The target is an Fe/B12 periplasmic-binding domain-containing protein from Chloroflexota, and the sequence used here may be just one domain of it.

Target sequence: MDSDFLLRQLEDANATMPSKTIVLWGQGGLLVSSVELLLAMNVGWNVISIPVEQNGLALIQAVDDLNPDVVIIQKDHPRPNSQLPARLIQSHSGLKVITLNLTNNFMEVYSKQSILIRSAADLISAIESGPVNSKHQ

The site is a largely hydrophobic helix and the loops beside it. The binder is a helical minibinder of 71 residues.

Starting design: SMEEFKREQRAKARDILAKVKAGGLSLRELKILADIMRQTIELVKERLDDPELISILKEVYEELEERIRAA

Predicted complex (target, then binder):
Amino acid sequence: MDSDFLLRQLEDANATMPSKTIVLWGQGGLLVSSVELLLAMNVGWNVISIPVEQNGLALIQAVDDLNPDVVIIQKDHPRPNSQLPARLIQSHSGLKVITLNLTNNFMEVYSKQSILIRSAADLISAIESGPVNSKHQ
Amino acid sequence: SMEEFKREQRAKARDILAKVKAGGLSLRELKILADIMRQTIELVKERLDDPELISILKEVYEELEERIRAA
């Protein structure tokens, strides 16, 4: 029992750290550069910055090419398409899209779950499920 | 390589320092940057062990704190 757990922990430690690919779409500047530096310190995170001069279609193409785990969109730059996060998660299962507004300290997190319904209990669970630690009152 | 990665991060940190010293940041921006720098310093200490990078980041942090105090 305990030896099986320890062996599995050793095997996990020997496996390569699961990598994450993170696409950061933002206008260059001091805040974005500081976020890039912070993110780069996280082991296994590959951060790829895409300049905002590219329109949203270029971002969608880059996401198609890279198949990242996370897209971070700087919200406080001029943005012509507020529907971009929804479009990205619609076409990319498992993708998390984060909009980041550093001038007002708001972050929005978008993701989609597709759940095979086997019983009514699954619907109840989906209704009750949410950010587990964001509202535990 | 690891040494190339460290050089890139040091260069980015020095650029950040120069931009902070150039000024023009609002109090809100100064506070956000200071929080980011504090967290980054802790991660570098824990994971990268690069004293030169830590030194640069501490300079950034102290410059930010001084400007926060002056505002």

All structures and changes in binding described here are computed by a model, and none is measured.

The target helix runs from Leu30 to Met41. At one end, binder Ile16, Lys19, Leu25 and Leu33 gather around target Leu30. In the middle, binder Ile36, Met37 and Thr40 cover target Ser34, Leu37 and Leu38, while binder Lys12 forms a salt bridge with target Glu36. At the other end, binder Phe5, Gln9, Leu43 and Val44 surround target Met41. In the loops, binder Arg47 hydrogen-bonds to target Asn42, and binder Arg28 and Ile32 meet target Thr103 and Leu102, respectively. This design is the first lead, and every substitution is made in the binder.

The variant with lysine 12 to phenylalanine and leucine 43 to threonine is predicted to bind less tightly than the current lead. Phe12 lies against target Ser33, Glu36 and Leu37 but cannot form the lysine's salt bridge. Thr43 still meets target Met41, though with a smaller, more polar side chain, and binder Ile16 loses touch with target Ser33. Either the missing charge or the reduced hydrophobic cover could be responsible. Neither substitution is kept.

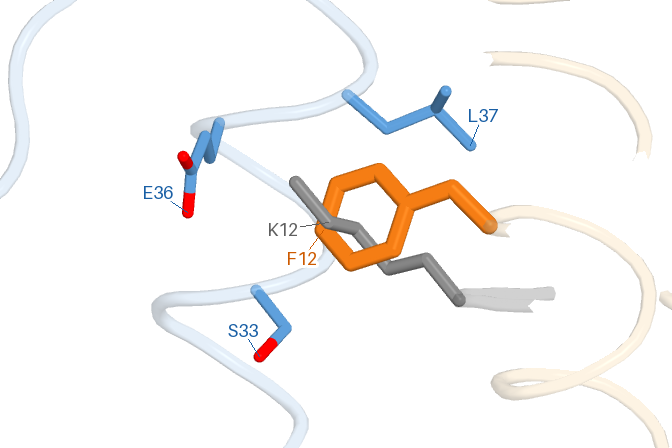
Lysine 12 to phenylalanine, with the old side chain in gray, the new one in orange, and target Ser33, Glu36 and Leu37 in blue. Each close-up shows one of several predicted models, with close polar atoms joined by dashes; the text counts only contacts that most of the models share.

Note on phenylalanine 5 to alanine with arginine 47 to glutamate: predicted affinity stays about as it is. Ala5 gives up the ring's contacts with target Ala40 and Met41. Glu47 loses the hydrogen bond to target Asn42 and only grazes Met41 and Val43. The old contacts may be worth little, although the two effects could also offset each other. The lead is unchanged.

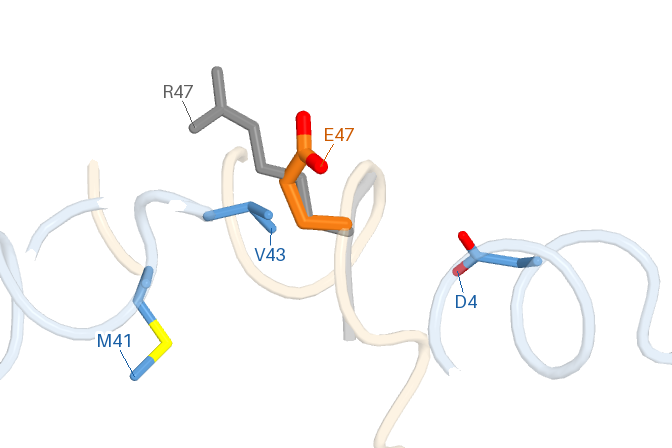
Arginine 47 to glutamate near target Asp4, Met41 and Val43, with the old binder laid onto the new pose.

It would seem that leucine 33 to lysine with methionine 37 to histidine leaves predicted affinity far lower. In the lead, binder Leu33 rests on target Leu30 and Leu31, and binder Met37 on target Ser34. The model cannot place the variant reliably, so its new contacts are unknown. Burying charged or polar groups in the middle of the interface is a plausible cost, but the blame cannot be divided. Both are dropped.

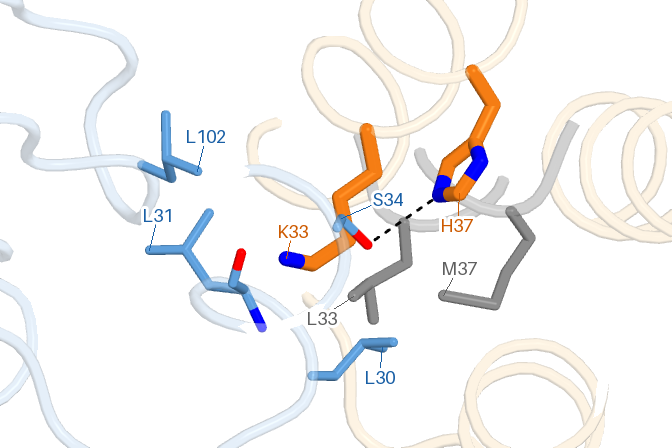
Leucine 33 to lysine and methionine 37 to histidine, with target Leu30, Leu31, Ser34 and Leu102.

From what the model says, glutamate 29 to lysine likely has little effect on binding. Glu29 has no lasting contact with the target, and Lys29 merely brushes target Leu31. Tolerance of a charge reversal suggests a position on the exposed rim. The lead keeps its glutamate.

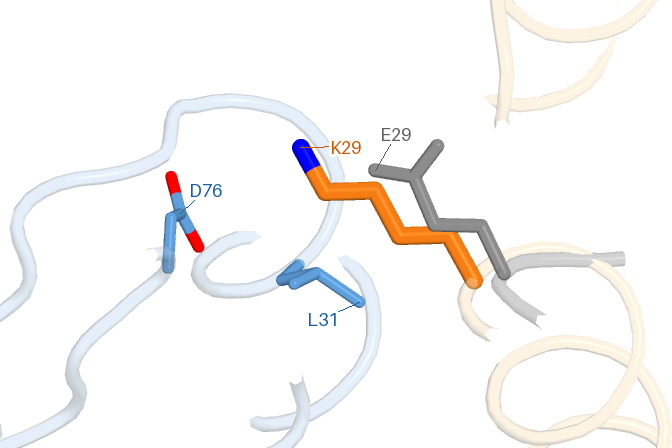
Glutamate 29 to lysine, with target Leu31 and Asp76.

Quick pass on arginine 47 to methionine: seems binding-neutral in the model. The hydrogen bond to target Asn42 gives way to a nonpolar contact with target Val43, and binder Lys12 slips off target Leu37. This looks like an even trade, and it is not carried forward.

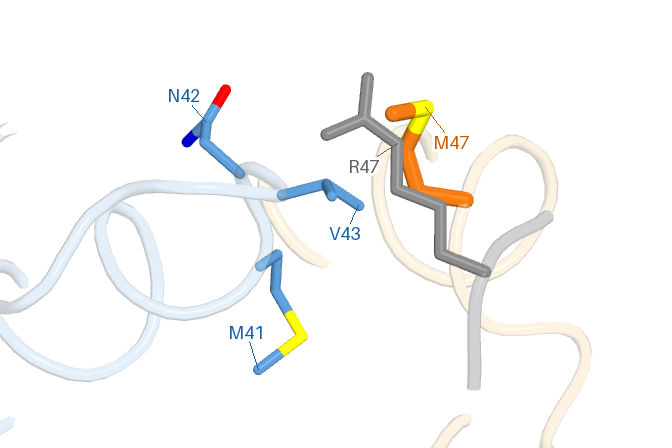
Arginine 47 to methionine beside target Met41, Asn42 and Val43.

For glutamine 39 to leucine with leucine 57 to valine, the predicted effect on binding is favorable. On the binder's second helix, Gln39 hardly reaches target Leu38, whereas Leu39 settles against it. Position 57, on the third helix, only skims target Leu37 before and after. Elsewhere, binder Lys12 adds packing against target Glu36, binder Ile16 reaches target Leu37, and binder Arg28 hydrogen-bonds to target Asn105. In exchange, binder Phe5, Gln9 and Thr40 lose contact with target Met41, Leu37 and Leu38, respectively. Replacing a polar amide with a leucine next to another leucine is an appealing explanation, but neither substitution is tested alone. The variant becomes the current lead, carrying both.

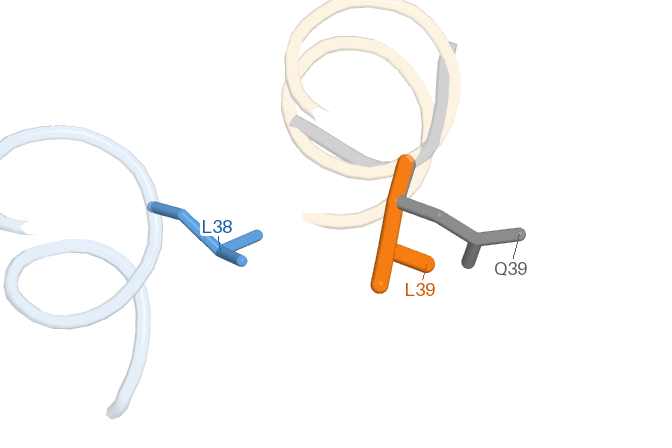
Glutamine 39 to leucine beside target Leu38.

The variant with methionine 37 to arginine and valine 44 to tryptophan is expected to bind far less tightly than the current lead. Binder Met37 lies on target Ser34 and Leu37, and binder Val44 on target Met41, but after the substitutions no trustworthy arrangement emerges. A buried charge, a ring too large for the valine's space, or both may keep the helices apart. The variant is set aside.

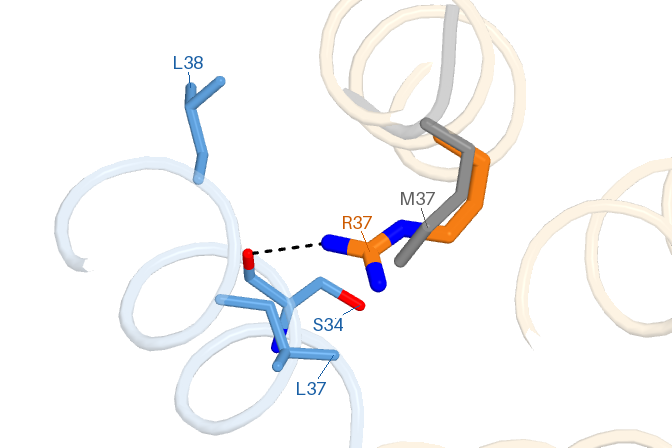
Methionine 37 to arginine, with target Ser34, Leu37 and Leu38.

Note on arginine 47 to asparagine: improves predicted affinity for the target. In place of the arginine's hydrogen bond to target Asn42, Asn47 bonds to the backbone of target Met41 and sits against Val43. Binder Arg28 loses its bond to target Asn105. A short amide has less flexibility to give up on binding than arginine, and it offers a hydrogen bond where methionine offered only packing, which may explain the gain. Asn47 joins Leu39 and Val57 in the current lead.

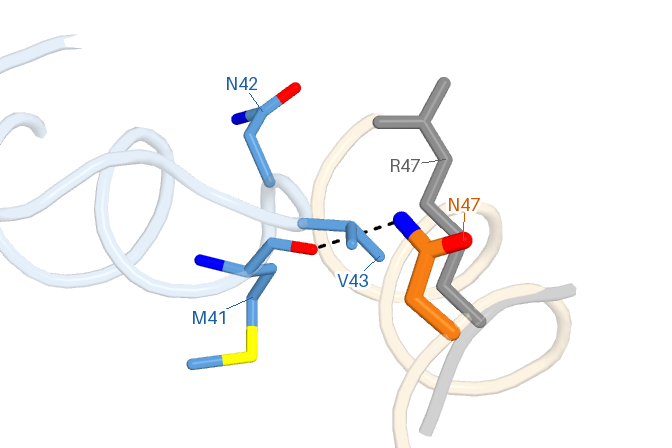
Arginine 47 to asparagine beside target Met41, Asn42 and Val43.

It would seem that isoleucine 32 to valine leaves computed affinity about where it was. Both branched side chains touch target Leu102, so the extra carbon of isoleucine appears dispensable. Ile32 stays.

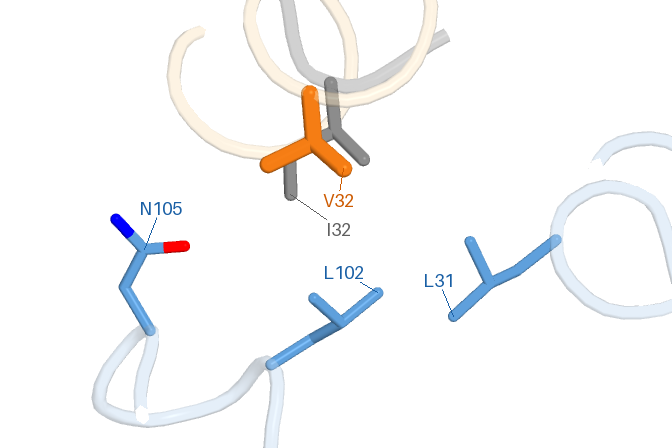
Isoleucine 32 to valine, with target Leu31, Leu102 and Asn105.

According to the model, asparagine 47 to alanine likely diminishes binding. The alanine side chain cannot hydrogen-bond to the backbone of target Met41, and it makes only glancing contact with that residue and Val43. This supports the idea that the asparagine's own contacts matter, beyond any benefit of removing arginine. Asn47 is retained.

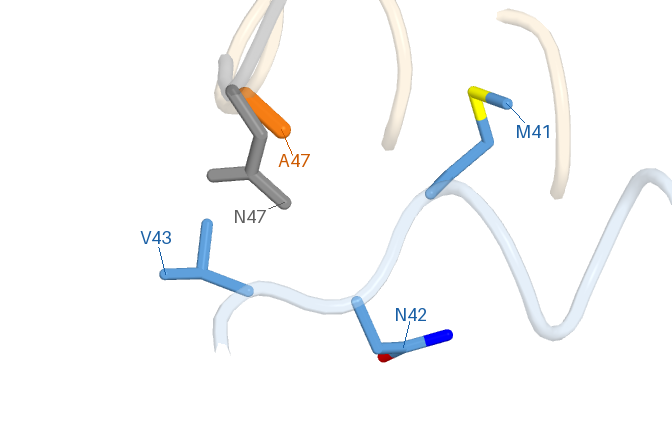
Asparagine 47 to alanine beside target Met41, Asn42 and Val43.

Quick pass on glutamine 9 to valine with leucine 43 to valine: seems to hurt predicted binding. Val9 keeps the contact with target Met41 and adds Leu37, while Val43 of the binder keeps target Met41 and adds Asn42. Farther off, binder Val20 loses a contact with target Leu30. These contacts do not readily explain the decline. Valine suits a helix less well than either residue it replaces, which might contribute. Neither is adopted.

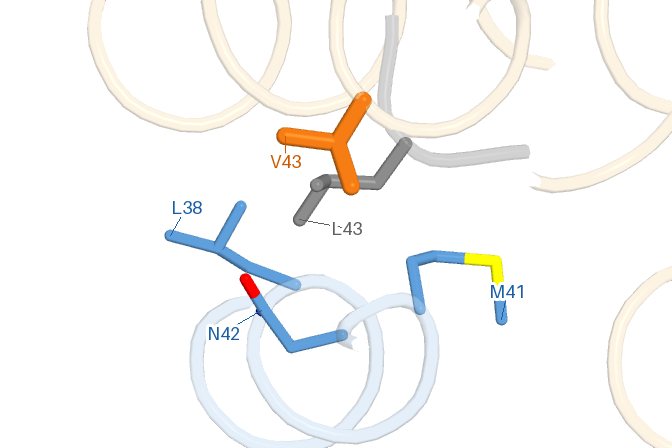
Leucine 43 to valine, with target Leu38, Met41 and Asn42.

For lysine 12 to arginine with arginine 28 to glutamine, the computed effect on binding is essentially null. Arg12 preserves the salt bridge to target Glu36 and the packing around it, and also reaches Ser33. Gln28 keeps the lead's hydrogen bond to the backbone of target Thr103 but no longer lies against that residue. Binder Met37 loses target Leu37. The surviving polar interactions may account for the even result, and the lead stands.

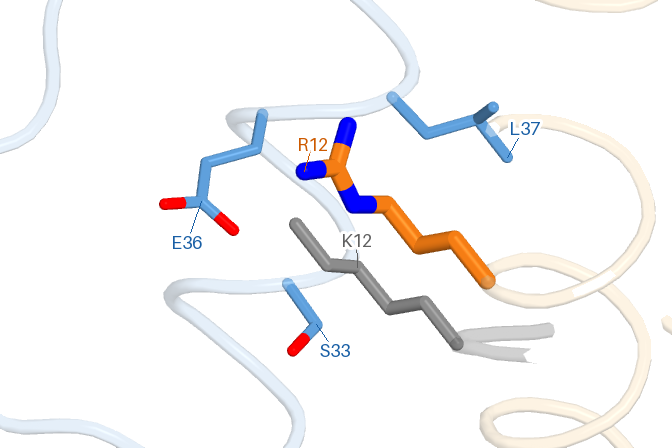
Lysine 12 to arginine, with target Ser33, Glu36 and Leu37.

The variant with lysine 12 to arginine alone should, by prediction, bind about as well as the current lead. Like lysine, arginine lies along target Glu36 and Leu37 and pairs with the glutamate's charge. Either positive side chain appears to serve, and Lys12 remains.

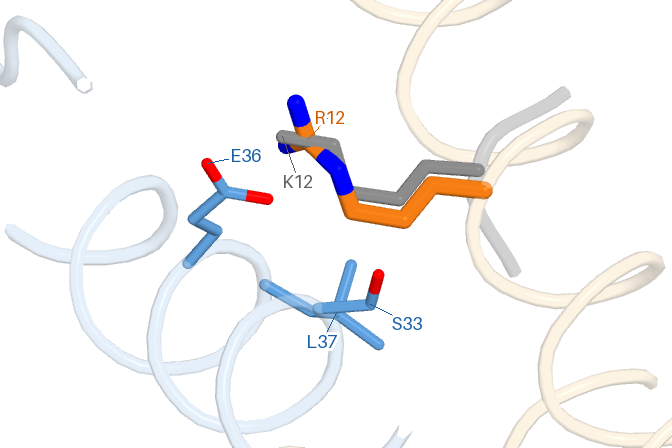
The single substitution of lysine 12 to arginine beside target Ser33, Glu36 and Leu37.

Note on arginine 28 to glutamine alone: leaves modelled affinity roughly as is. Here the backbone hydrogen bond and packing at target Thr103 both go, and Gln28 only brushes target Leu102, Thr103 and Asn105. Binder Met37 again loses target Leu37. The arginine's hold on this loop probably contributes little. The substitution is not kept.

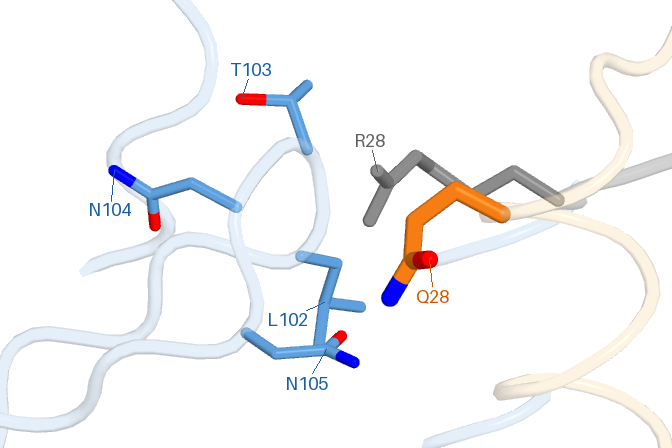
Arginine 28 to glutamine near target Leu102, Thr103, Asn104 and Asn105.

It would seem that lysine 19 to aspartate leaves predicted affinity much where it was. Asp19 touches target Leu30 as the lysine does, while binder Arg28 loses its bond to the backbone of target Thr103. With an uncharged leucine as its partner, the sign of the charge at position 19 apparently matters little. Lys19 stays in the lead.

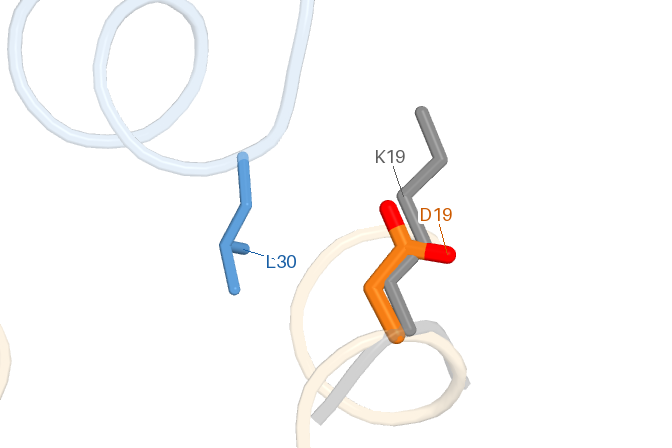
Lysine 19 to aspartate beside target Leu30.

From what the model says, leucine 53 to tryptophan with valine 57 to leucine likely diminishes binding greatly. In the lead, Leu53 reaches from the binder's third helix to target Met41, and Val57 skims target Leu37. The variant has no dependable docked structure. Since leucine at 57 is accommodated in the starting design, crowding by tryptophan is a reasonable suspicion, though the pair cannot establish it. Both are discarded.

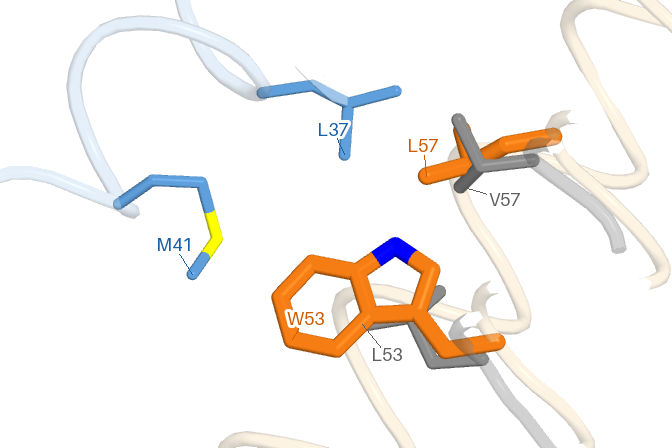
Leucine 53 to tryptophan and valine 57 to leucine, with target Leu37 and Met41.

Quick pass on glutamine 9 to serine with arginine 28 to glutamine: seems neutral for predicted binding. Gln9 rests on target Met41, whereas the shorter Ser9 scarcely reaches it or Leu37. Gln28 holds the backbone bond to target Thr103 without the packing, and binder Met37 loses target Leu37. Neither long side chain appears essential, and the lead is unchanged.

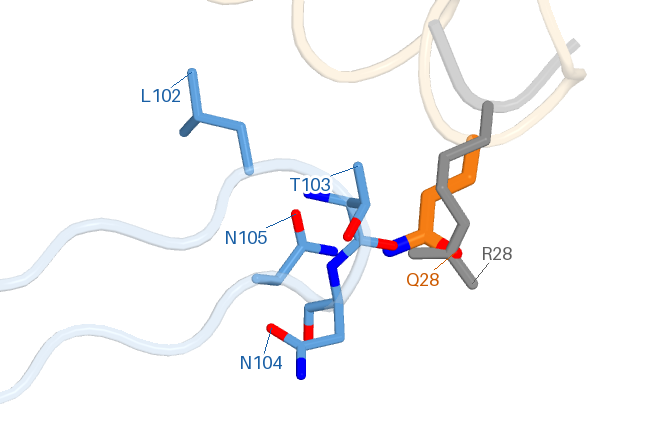
Arginine 28 to glutamine, with target Leu102, Thr103, Asn104 and Asn105.

For glutamine 9 to serine with lysine 12 to arginine, the predicted effect on binding is close to null. Ser9 again trades the glutamine's contact for a light touch on target Leu37 and Met41, Arg12 maintains the salt bridge to target Glu36, and binder Met37 comes away from target Leu37. This fits the tolerance already seen at both positions. Neither is carried forward.

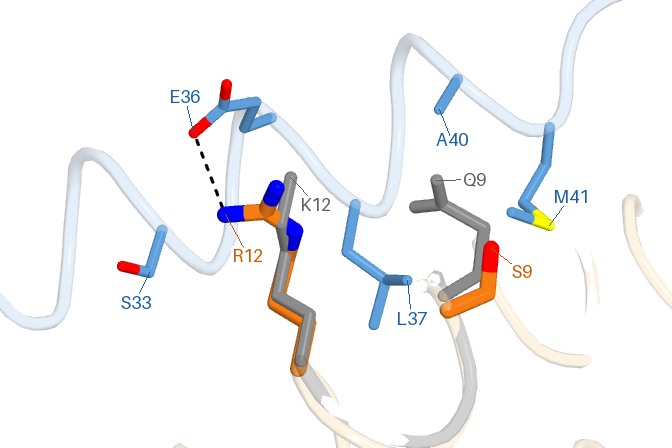
Lysine 12 to arginine and glutamine 9 to serine, with target Ser33, Glu36, Leu37, Ala40 and Met41.

The best design overall carries glutamine 39 to leucine, arginine 47 to asparagine and leucine 57 to valine. It is predicted to bind far better than the starting design, and the model is confident in its interface.

Final design: SMEEFKREQRAKARDILAKVKAGGLSLRELKILADIMRLTIELVKENLDDPELISIVKEVYEELEERIRAA

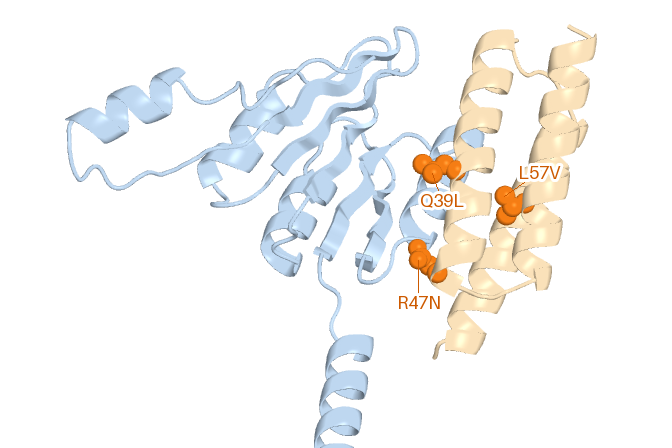
The whole final complex, with the target in pale blue, the binder in pale orange, and the side chains that differ from the start as orange spheres.

Against this target, the predictions favor a mostly aliphatic binder face along the helix from Leu30 to Met41. Binder Ile16, Val20, Leu25 and Leu33 cover target Leu30. Binder Ile36, Met37, Leu39 and Thr40 cover target Ser34, Leu37 and Leu38, with the benefit of Leu39 seen only together with Val57. Binder Leu43, Val44, Leu48 and Leu53 enclose target Met41. Among polar residues, the clearest preference is for asparagine at binder position 47, where it bonds to the backbone of target Met41 and touches target Val43. Lysine and arginine do about equally well at position 12, opposite target Glu36. Binder positions 19, 28, 29 and 32 tolerate the substitutions tried, and position 9 accepts serine.

The predictions disfavor alanine in place of Asn47. The other warnings come from paired substitutions, so individual blame is uncertain. The largest predicted losses accompany charged or polar residues at binder positions 33 and 37 and tryptophan at 44 or 53. Smaller ones accompany shortening binder Leu43, either with the charge at 12 removed or with valine at 9. Overall, the model favors medium-sized hydrophobic side chains in the center, charges at the rim, and a short hydrogen-bonding side chain at the end of the target helix.